Scientist: Our target is an ACB domain-containing protein from Protostomia, possibly just one domain of it, and our binder is a nanobody.

Target sequence: MTEVQTFDEAVSRVRDLTQKPSDDELLELYGLFKQATEGDNTADRPGITNLKGRYKWDSWTAKKGLSKEDAQNEYVAKVKQLMTKYEHS

Starting nanobody: QVQLQESGGGLVQPGGSLRLSCIASGRTSRIFAMGWFRQVPGKERTFVSGIVWDDGDTYYVNSVKGRFTISRDRAKNTVYLQMNSLKPEDTAVYYCAASDLQDDYSYWGQGTQVTVSS

This is the structural model for those sequences.
Amino acid sequence: MTEVQTFDEAVSRVRDLTQKPSDDELLELYGLFKQATEGDNTADRPGITNLKGRYKWDSWTAKKGLSKEDAQNEYVAKVKQLMTKYEHS
Amino acid sequence: QVQLQESGGGLVQPGGSLRLSCIASGRTSRIFAMGWFRQVPGKERTFVSGIVWDDGDTYYVNSVKGRFTISRDRAKNTVYLQMNSLKPEDTAVYYCAASDLQDDYSYWGQGTQVTVSS
């Protein structure tokens, strides 16, 4: 079953991927998830001591201006794309 | 899931050079970034340098810019730190670190001692 229609389904189903998406794909999902659940990023950018956090912060900030609903729809679309590209349970 | 092993530390005179190596093993496909931290006894570990694994972007704390160079060999799952123009204040235990985008924590090596003394 690869059908994903709602945001809650997409959040659940992304864990079913058995192949690791690229770092760019993971960062895209993170940015959309944060935009979808919290809206525009207003936090300070992490310093260079936290490169993981900086890249995550940048990915969320890149979604600035998307409504929560639009970010949810884009997240669903991205998970559907990944599930057609990668093996999943 | 990722094991890190440092090597290349030692005793060196001020102005000298050392090259540190760190080999990653285990689930290395999960590595997003690797880097080096250092710790002086009684103080917290501090960032020295990092490299993002896929794009090769490098980062340095100001006190080592122009003296230290981080690089990686993706085929060998190895990160290097070339340390030139070493100063006594560079004396520390150097730890290799790796991070994964999916897990909440970083992976650490056991450390290698660098001592800069006349």

Where do they meet?

Colleague: Mostly on helices, in a site that includes the target's acidic Asp23, hydrophobic Leu26, Leu27 and Leu51, aromatic Tyr55, and basic Lys52 and Lys56. Its loops add Lys20, Ile48 and Thr49. Numbering is sequential along each chain, with no antibody scheme. Every structure and binding effect here comes from computational prediction, not laboratory measurement.

Scientist: How would the nanobody replacements p.Ser29Trp/p.Asp57Ala/p.Ser99Gln/p.Leu101Met change the interaction?

Colleague: They are predicted to change it little, so the starting design remains the current lead. In CDR3, Leu101 rests against target Asp23, Leu26, Leu27 and Lys52, and its backbone hydrogen-bonds to Lys56. Methionine keeps much of that packing but loses the bond, while binder Gln99 only grazes the target. Binder Tyr59 also loses its hydrogen bond to target Tyr55, with no evident net cost.

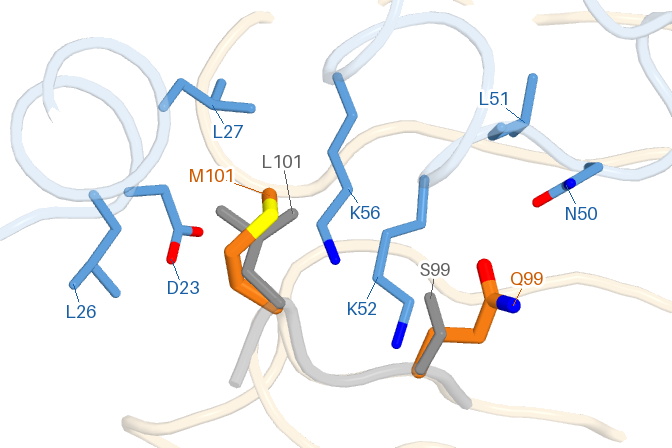
The p.Leu101Met/p.Ser99Gln replacements, with old side chains gray, new ones orange, and target residues including Leu26, Leu27, Lys52 and Lys56 blue. Only one of the repeated predictions is pictured each time, with dashes for its possible hydrogen bonds; a bond that most other predictions lack is treated as absent in the text.

Scientist: After p.Asp103Glu, how well does the nanobody bind?

Colleague: About as well as before, by prediction, so the lead stays. This CDR3 residue hydrogen-bonds to target Lys52 through its backbone, which either acid can do. Binder Ala33 gains packing against target Leu51, without apparent benefit.

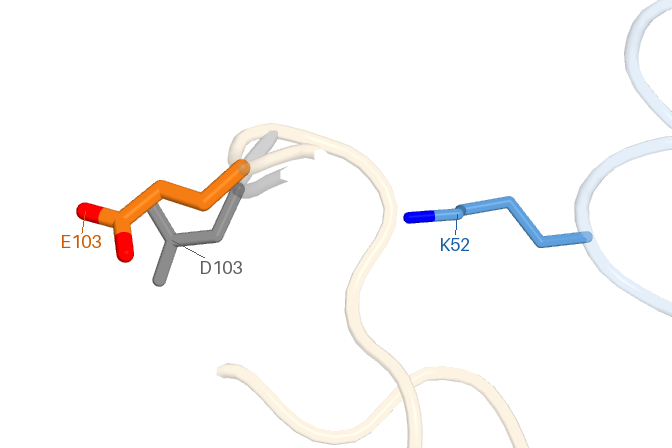
The p.Asp103Glu replacement beside target Lys52.

Scientist: Would p.Gln102Lys tighten or loosen the grip?

Colleague: Loosen it greatly, the model predicts. Gln102 in CDR3 lies against target Leu26, whereas the lysine variant has no reliable placement. A positive charge may be unwelcome near target Lys20, Lys52 and Lys56.

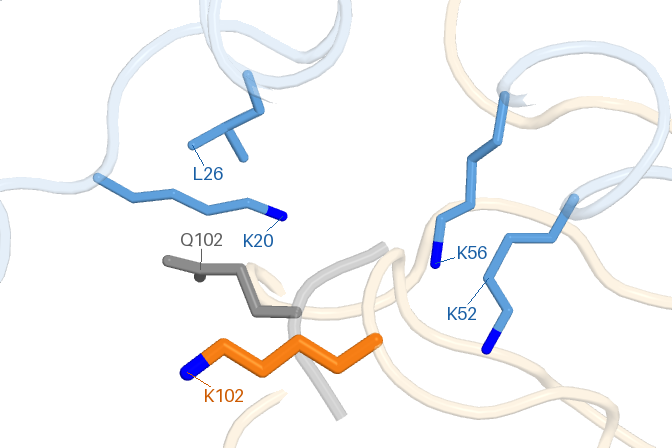
The p.Gln102Lys replacement with target Lys20, Leu26, Lys52 and Lys56.

Scientist: Should p.Arg30Tyr/p.Phe32Gln/p.Asp55Ser/p.Asp57Gln go into affinity maturation?

Colleague: No; it severely undermines predicted binding. In the lead's CDR1, Arg30 touches target Lys20, and Phe32 sits against target Asp23, Lys52 and Tyr55. Asp55 in CDR2 hydrogen-bonds to that tyrosine. The variant cannot be docked with confidence. Losing the phenyl ring is a plausible cause, but the four replacements cannot be separated.

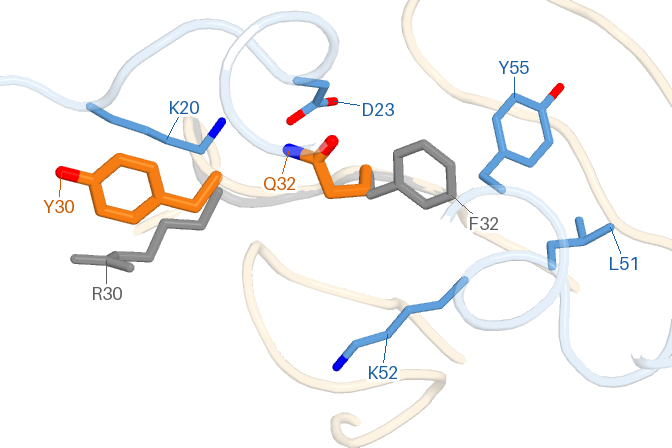
The p.Phe32Gln/p.Arg30Tyr replacements laid onto the earlier design's pose, with target Lys20, Asp23, Lys52 and Tyr55.

Scientist: Where does p.Ser29Ile/p.Phe32Trp/p.Asp55Glu/p.Asp103Glu stand relative to the current lead?

Colleague: Far behind in predicted binding, with no trustworthy complex. Binder Glu103 is tolerated alone, so suspicion falls on the others. Tryptophan might overfill the space of binder Phe32, or lengthening binder Asp55 might disturb its bond to target Tyr55.

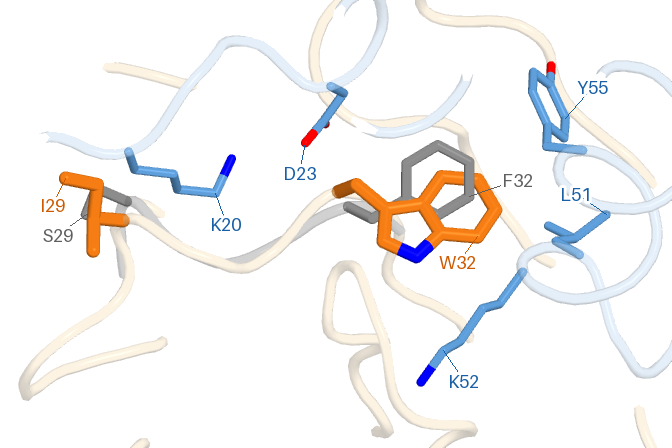
The p.Phe32Trp/p.Ser29Ile replacements overlaid on the earlier design's pose, with target Lys20, Asp23, Lys52 and Tyr55.

Scientist: How would p.Leu101Tyr change the interaction?

Colleague: It is expected to weaken it sharply. The binder's leucine nestles against target Leu26 and Leu27, a good hydrophobic match. With tyrosine, the model finds no convincing arrangement, perhaps because a larger, rigid ring with a polar tip fits that patch poorly.

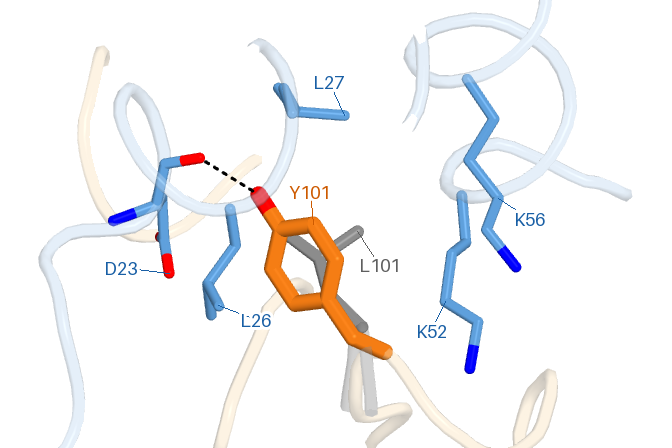
The p.Leu101Tyr replacement among target Asp23, Leu26, Leu27, Lys52 and Lys56.

Scientist: How well does the nanobody bind after p.Tyr59Ile?

Colleague: Much less well, according to the prediction. Tyr59 in CDR2 covers target Ile48 and Leu51 and hydrogen-bonds to target Tyr55. The variant's position is uncertain. Isoleucine is hydrophobic but shorter and branched, so the ring's reach and flat face probably matter.

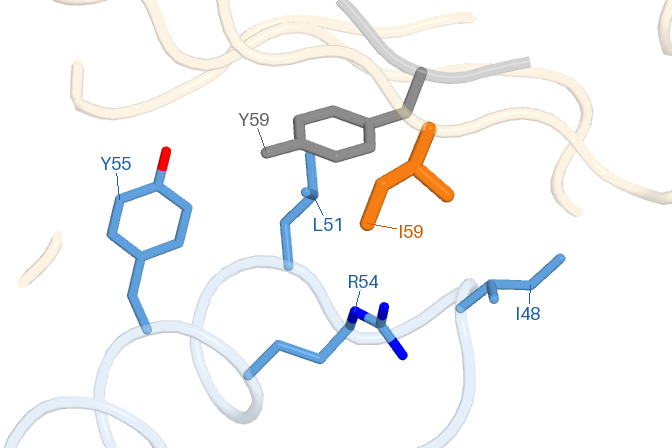
The p.Tyr59Ile replacement with target Ile48, Leu51, Arg54 and Tyr55.

Scientist: Would p.Asp100Gln tighten or loosen the hold?

Colleague: Loosen it considerably in the model. Asp100 in CDR3 makes a backbone hydrogen bond to target Lys52, and the variant has no dependable docking. Glutamine has the same backbone, so that contact doesn't explain the loss. The aspartate might shape the loop or complement the target's lysines.

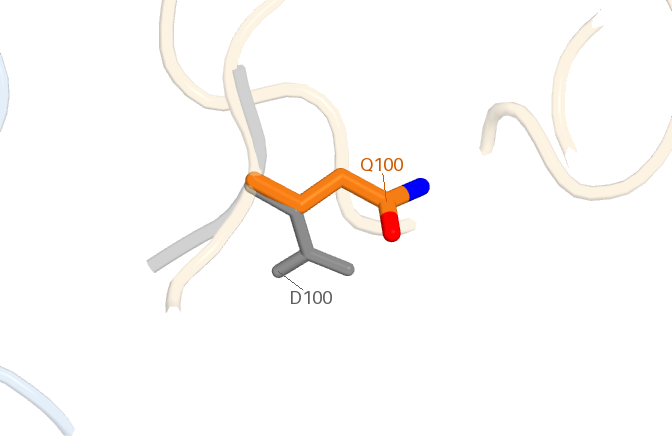
The p.Asp100Gln replacement laid onto the earlier design's pose, with no target residue close enough to draw.

Scientist: Should p.Trp53Ile/p.Asp55Arg/p.Gln102Glu/p.Asp103Glu go into affinity maturation?

Colleague: Yes; it boosts predicted binding and becomes the current lead. Binder residue 55 trades its hydrogen bond to target Tyr55 for packing on that ring and a salt bridge to target Asp24. Arginine's long stem and positive tip suit both roles.

The binder's Ile53, like the tryptophan before it, makes no lasting contact. Its Glu102 still touches target Leu26, its Glu103 keeps the backbone bond to target Lys52, and its Ala33 now meets target Leu51. The salt bridge is an attractive explanation, though this variant doesn't isolate it.

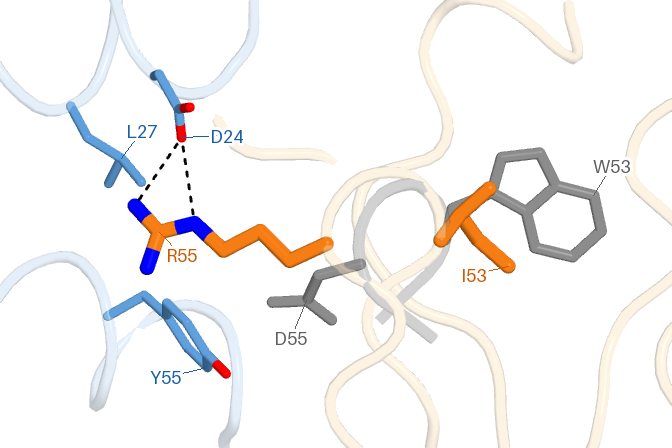
The p.Asp55Arg/p.Trp53Ile replacements with target Asp24, Leu27 and Tyr55.

Scientist: Where does p.Glu102Phe stand against this lead?

Colleague: About level in predicted binding, so glutamate stays. The ring extends the contact from target Leu26 to Leu27, Tyr30 and Lys56. However, binder Leu101 loses its backbone bond to target Lys56, and binder Asp104 loses a salt bridge that it makes to target Lys52 in the lead. The gains and losses may cancel.

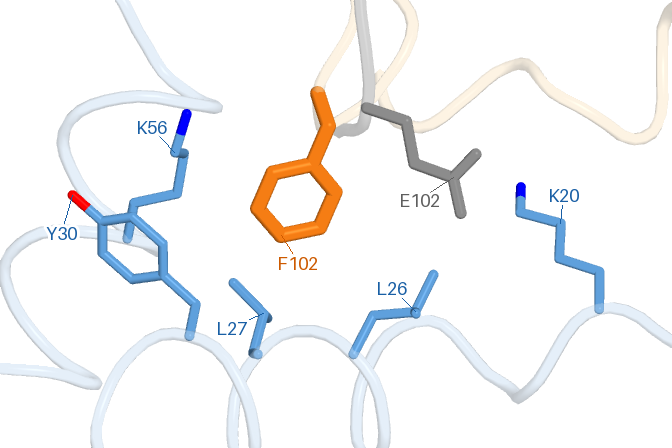
The p.Glu102Phe replacement with target Leu26, Leu27, Tyr30 and Lys56.

Scientist: What would p.Val52Trp do to the interaction?

Colleague: It would weaken it drastically, the prediction says. The compact Val52 in CDR2 sits against target Tyr55, and the tryptophan variant yields no credible complex. There is probably too little room, since binder Phe32 and Arg55 also gather around that tyrosine.

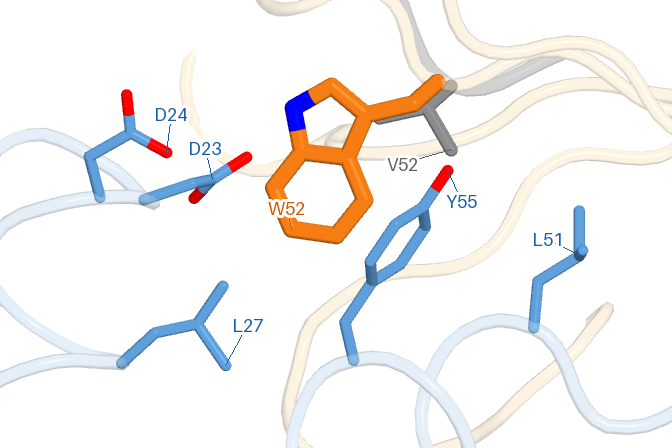
The p.Val52Trp replacement with target Asp23, Asp24, Leu27, Leu51 and Tyr55.

Scientist: After p.Leu101Ser, how well does it bind?

Colleague: Far less well, as modelled. The lead's leucine contacts target Asp23 and Leu27 and bonds through its backbone to Lys56, while serine merely brushes target Lys52. Binder Ala33 also leaves target Leu51, and binder Asp104 loses its salt bridge. A small polar side chain seems unable to anchor CDR3 here.

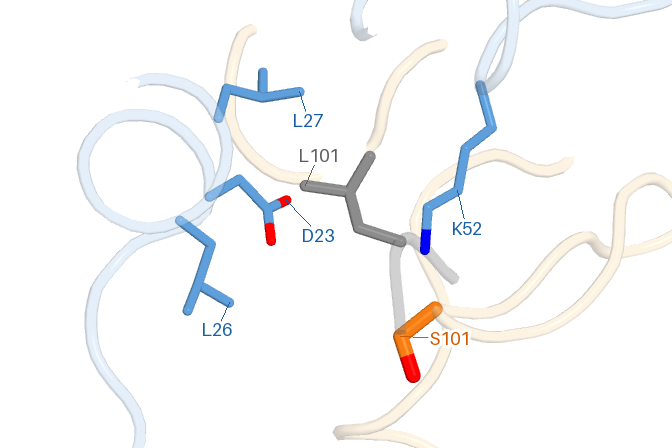
The p.Leu101Ser replacement with target Asp23, Leu26, Leu27 and Lys52.

Scientist: Would p.Asp54Glu tighten or loosen the grip?

Colleague: Tighten it, by prediction, making this variant the current lead. Asp54 in CDR2 sits near target Asp23, negative beside negative. Glutamate keeps that like-charge pairing, but also packs against Asp23 and hydrogen-bonds to its backbone. The extra methylene apparently supplies the reach for contacts that offset the repulsion.

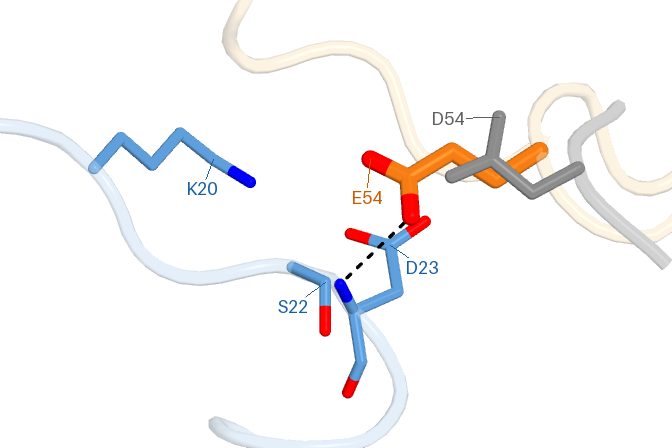
The p.Asp54Glu replacement beside target Lys20, Ser22 and Asp23.

Scientist: On this background, should p.Leu101Tyr go into affinity maturation?

Colleague: No; it reduces predicted binding. This time the tyrosine has a defined place, lying against target Leu26 and Leu27 and hydrogen-bonding to their backbones. But it gives up leucine's contact with target Asp23 and bond to Lys56, and binder Tyr59 loses its packing on target Ile48. Accommodating the ring may shift the wider interface.

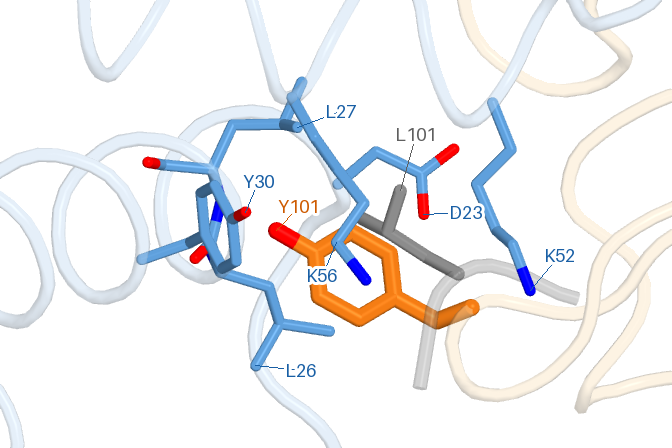
The p.Leu101Tyr replacement with target Asp23, Leu26, Leu27, Tyr30 and Lys56.

Scientist: Where does p.Phe32His/p.Ala33Met/p.Ile51Leu/p.Glu54Tyr stand relative to the lead?

Colleague: Far behind, in the prediction, with no secure placement. Binder Ile51 hardly contacts the target, but the other three residues do. Histidine makes the ring at 32 more polar, methionine may crowd target Leu51 where alanine fits, and tyrosine removes the glutamate that bonds to target Asp23. Any of these could contribute.

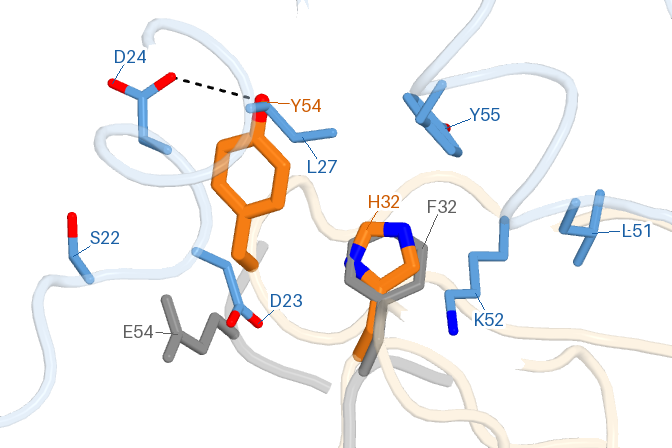
The p.Phe32His/p.Glu54Tyr replacements with target Asp23, Leu51, Lys52 and Tyr55.

Scientist: How would p.Met34Val/p.Asp104Gly change the interaction?

Colleague: It is predicted to strengthen it, and both replacements join the current lead. Residue 34 in CDR1 has no stable target contact either way. In CDR3, Gly104 gives up the salt bridge to target Lys52, and Glu103 loses its backbone bond to that lysine. Meanwhile, binder Phe32 gains packing on target Leu51, and binder Leu101 on target Leu26. Glycine's flexibility might let the loop settle, or valine might adjust the nanobody's core; neither can take the credit alone.

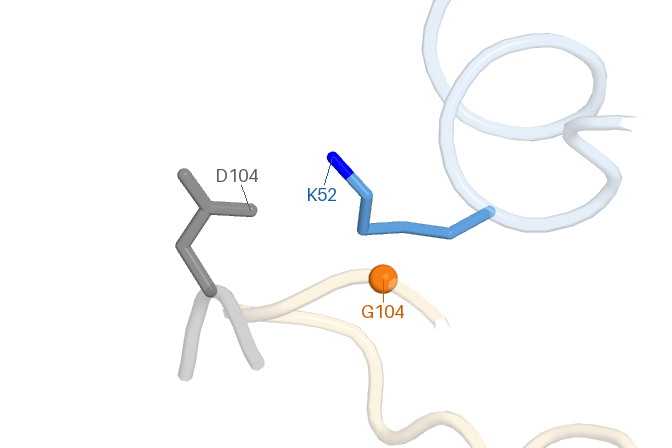
The p.Asp104Gly replacement near target Lys52, with the old binder laid onto the new pose.

Scientist: After p.Glu54Lys/p.Tyr59Phe, how well does it bind?

Colleague: Less well, the model suggests, so the lead stays. Lysine might seem a natural partner for target Asp23, yet it loses glutamate's contacts there and lies near the target's positive Lys20. Binder Phe59 keeps the packing on target Ile48, Leu51 and Tyr55, but lacks the hydroxyl that bonds to Tyr55. Binder Phe32 also loses its packing on target Leu51. Either replacement could be responsible.

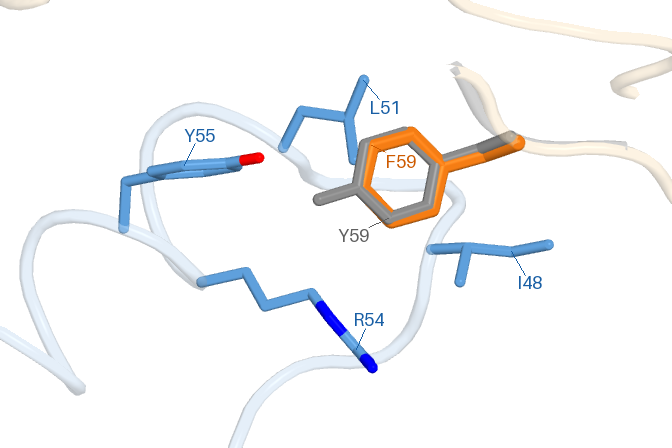
The p.Tyr59Phe replacement with target Ile48, Leu51, Arg54 and Tyr55.

Scientist: Which design is best overall?

Colleague: The one carrying p.Met34Val/p.Trp53Ile/p.Asp54Glu/p.Asp55Arg/p.Gln102Glu/p.Asp103Glu/p.Asp104Gly. Its predicted binding is far better than the starting design's, and its interface is modelled with confidence.

Final sequence: QVQLQESGGGLVQPGGSLRLSCIASGRTSRIFAVGWFRQVPGKERTFVSGIVIERGDTYYVNSVKGRFTISRDRAKNTVYLQMNSLKPEDTAVYYCAASDLEEGYSYWGQGTQVTVSS

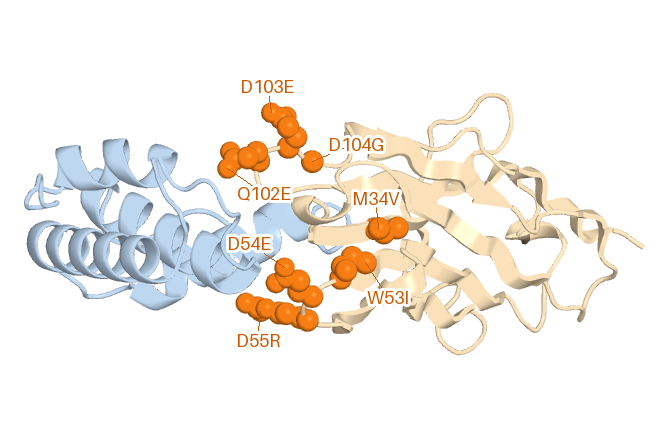
The whole final complex, with the target pale blue, the binder pale orange, and side chains that differ from the start as orange spheres.

Scientist: So what does this target want from a binder?

Colleague: The predictions favor closely fitted hydrophobic packing. Binder Leu101 covers target Leu26 and Leu27, while binder Phe32, Val52 and Tyr59 surround target Tyr55. Binder Ala33 meets target Leu51, and framework Phe47 rests on target Ile48 and Thr49. For polar contacts, they favor Glu54 reaching the backbone of target Asp23 and, less certainly, Arg55 pairing with target Asp24. Binder Asp57 adds a hydrogen bond to target Tyr55, whereas the salt bridge to target Lys52 appears dispensable.

On the binder, they favor keeping Asp100, the rings at 32 and 59, and a medium-sized aliphatic side chain at 101. They argue against great bulk at 52, tyrosine or serine at 101, and positive charge at 102, where glutamine, glutamate and phenylalanine all appear acceptable.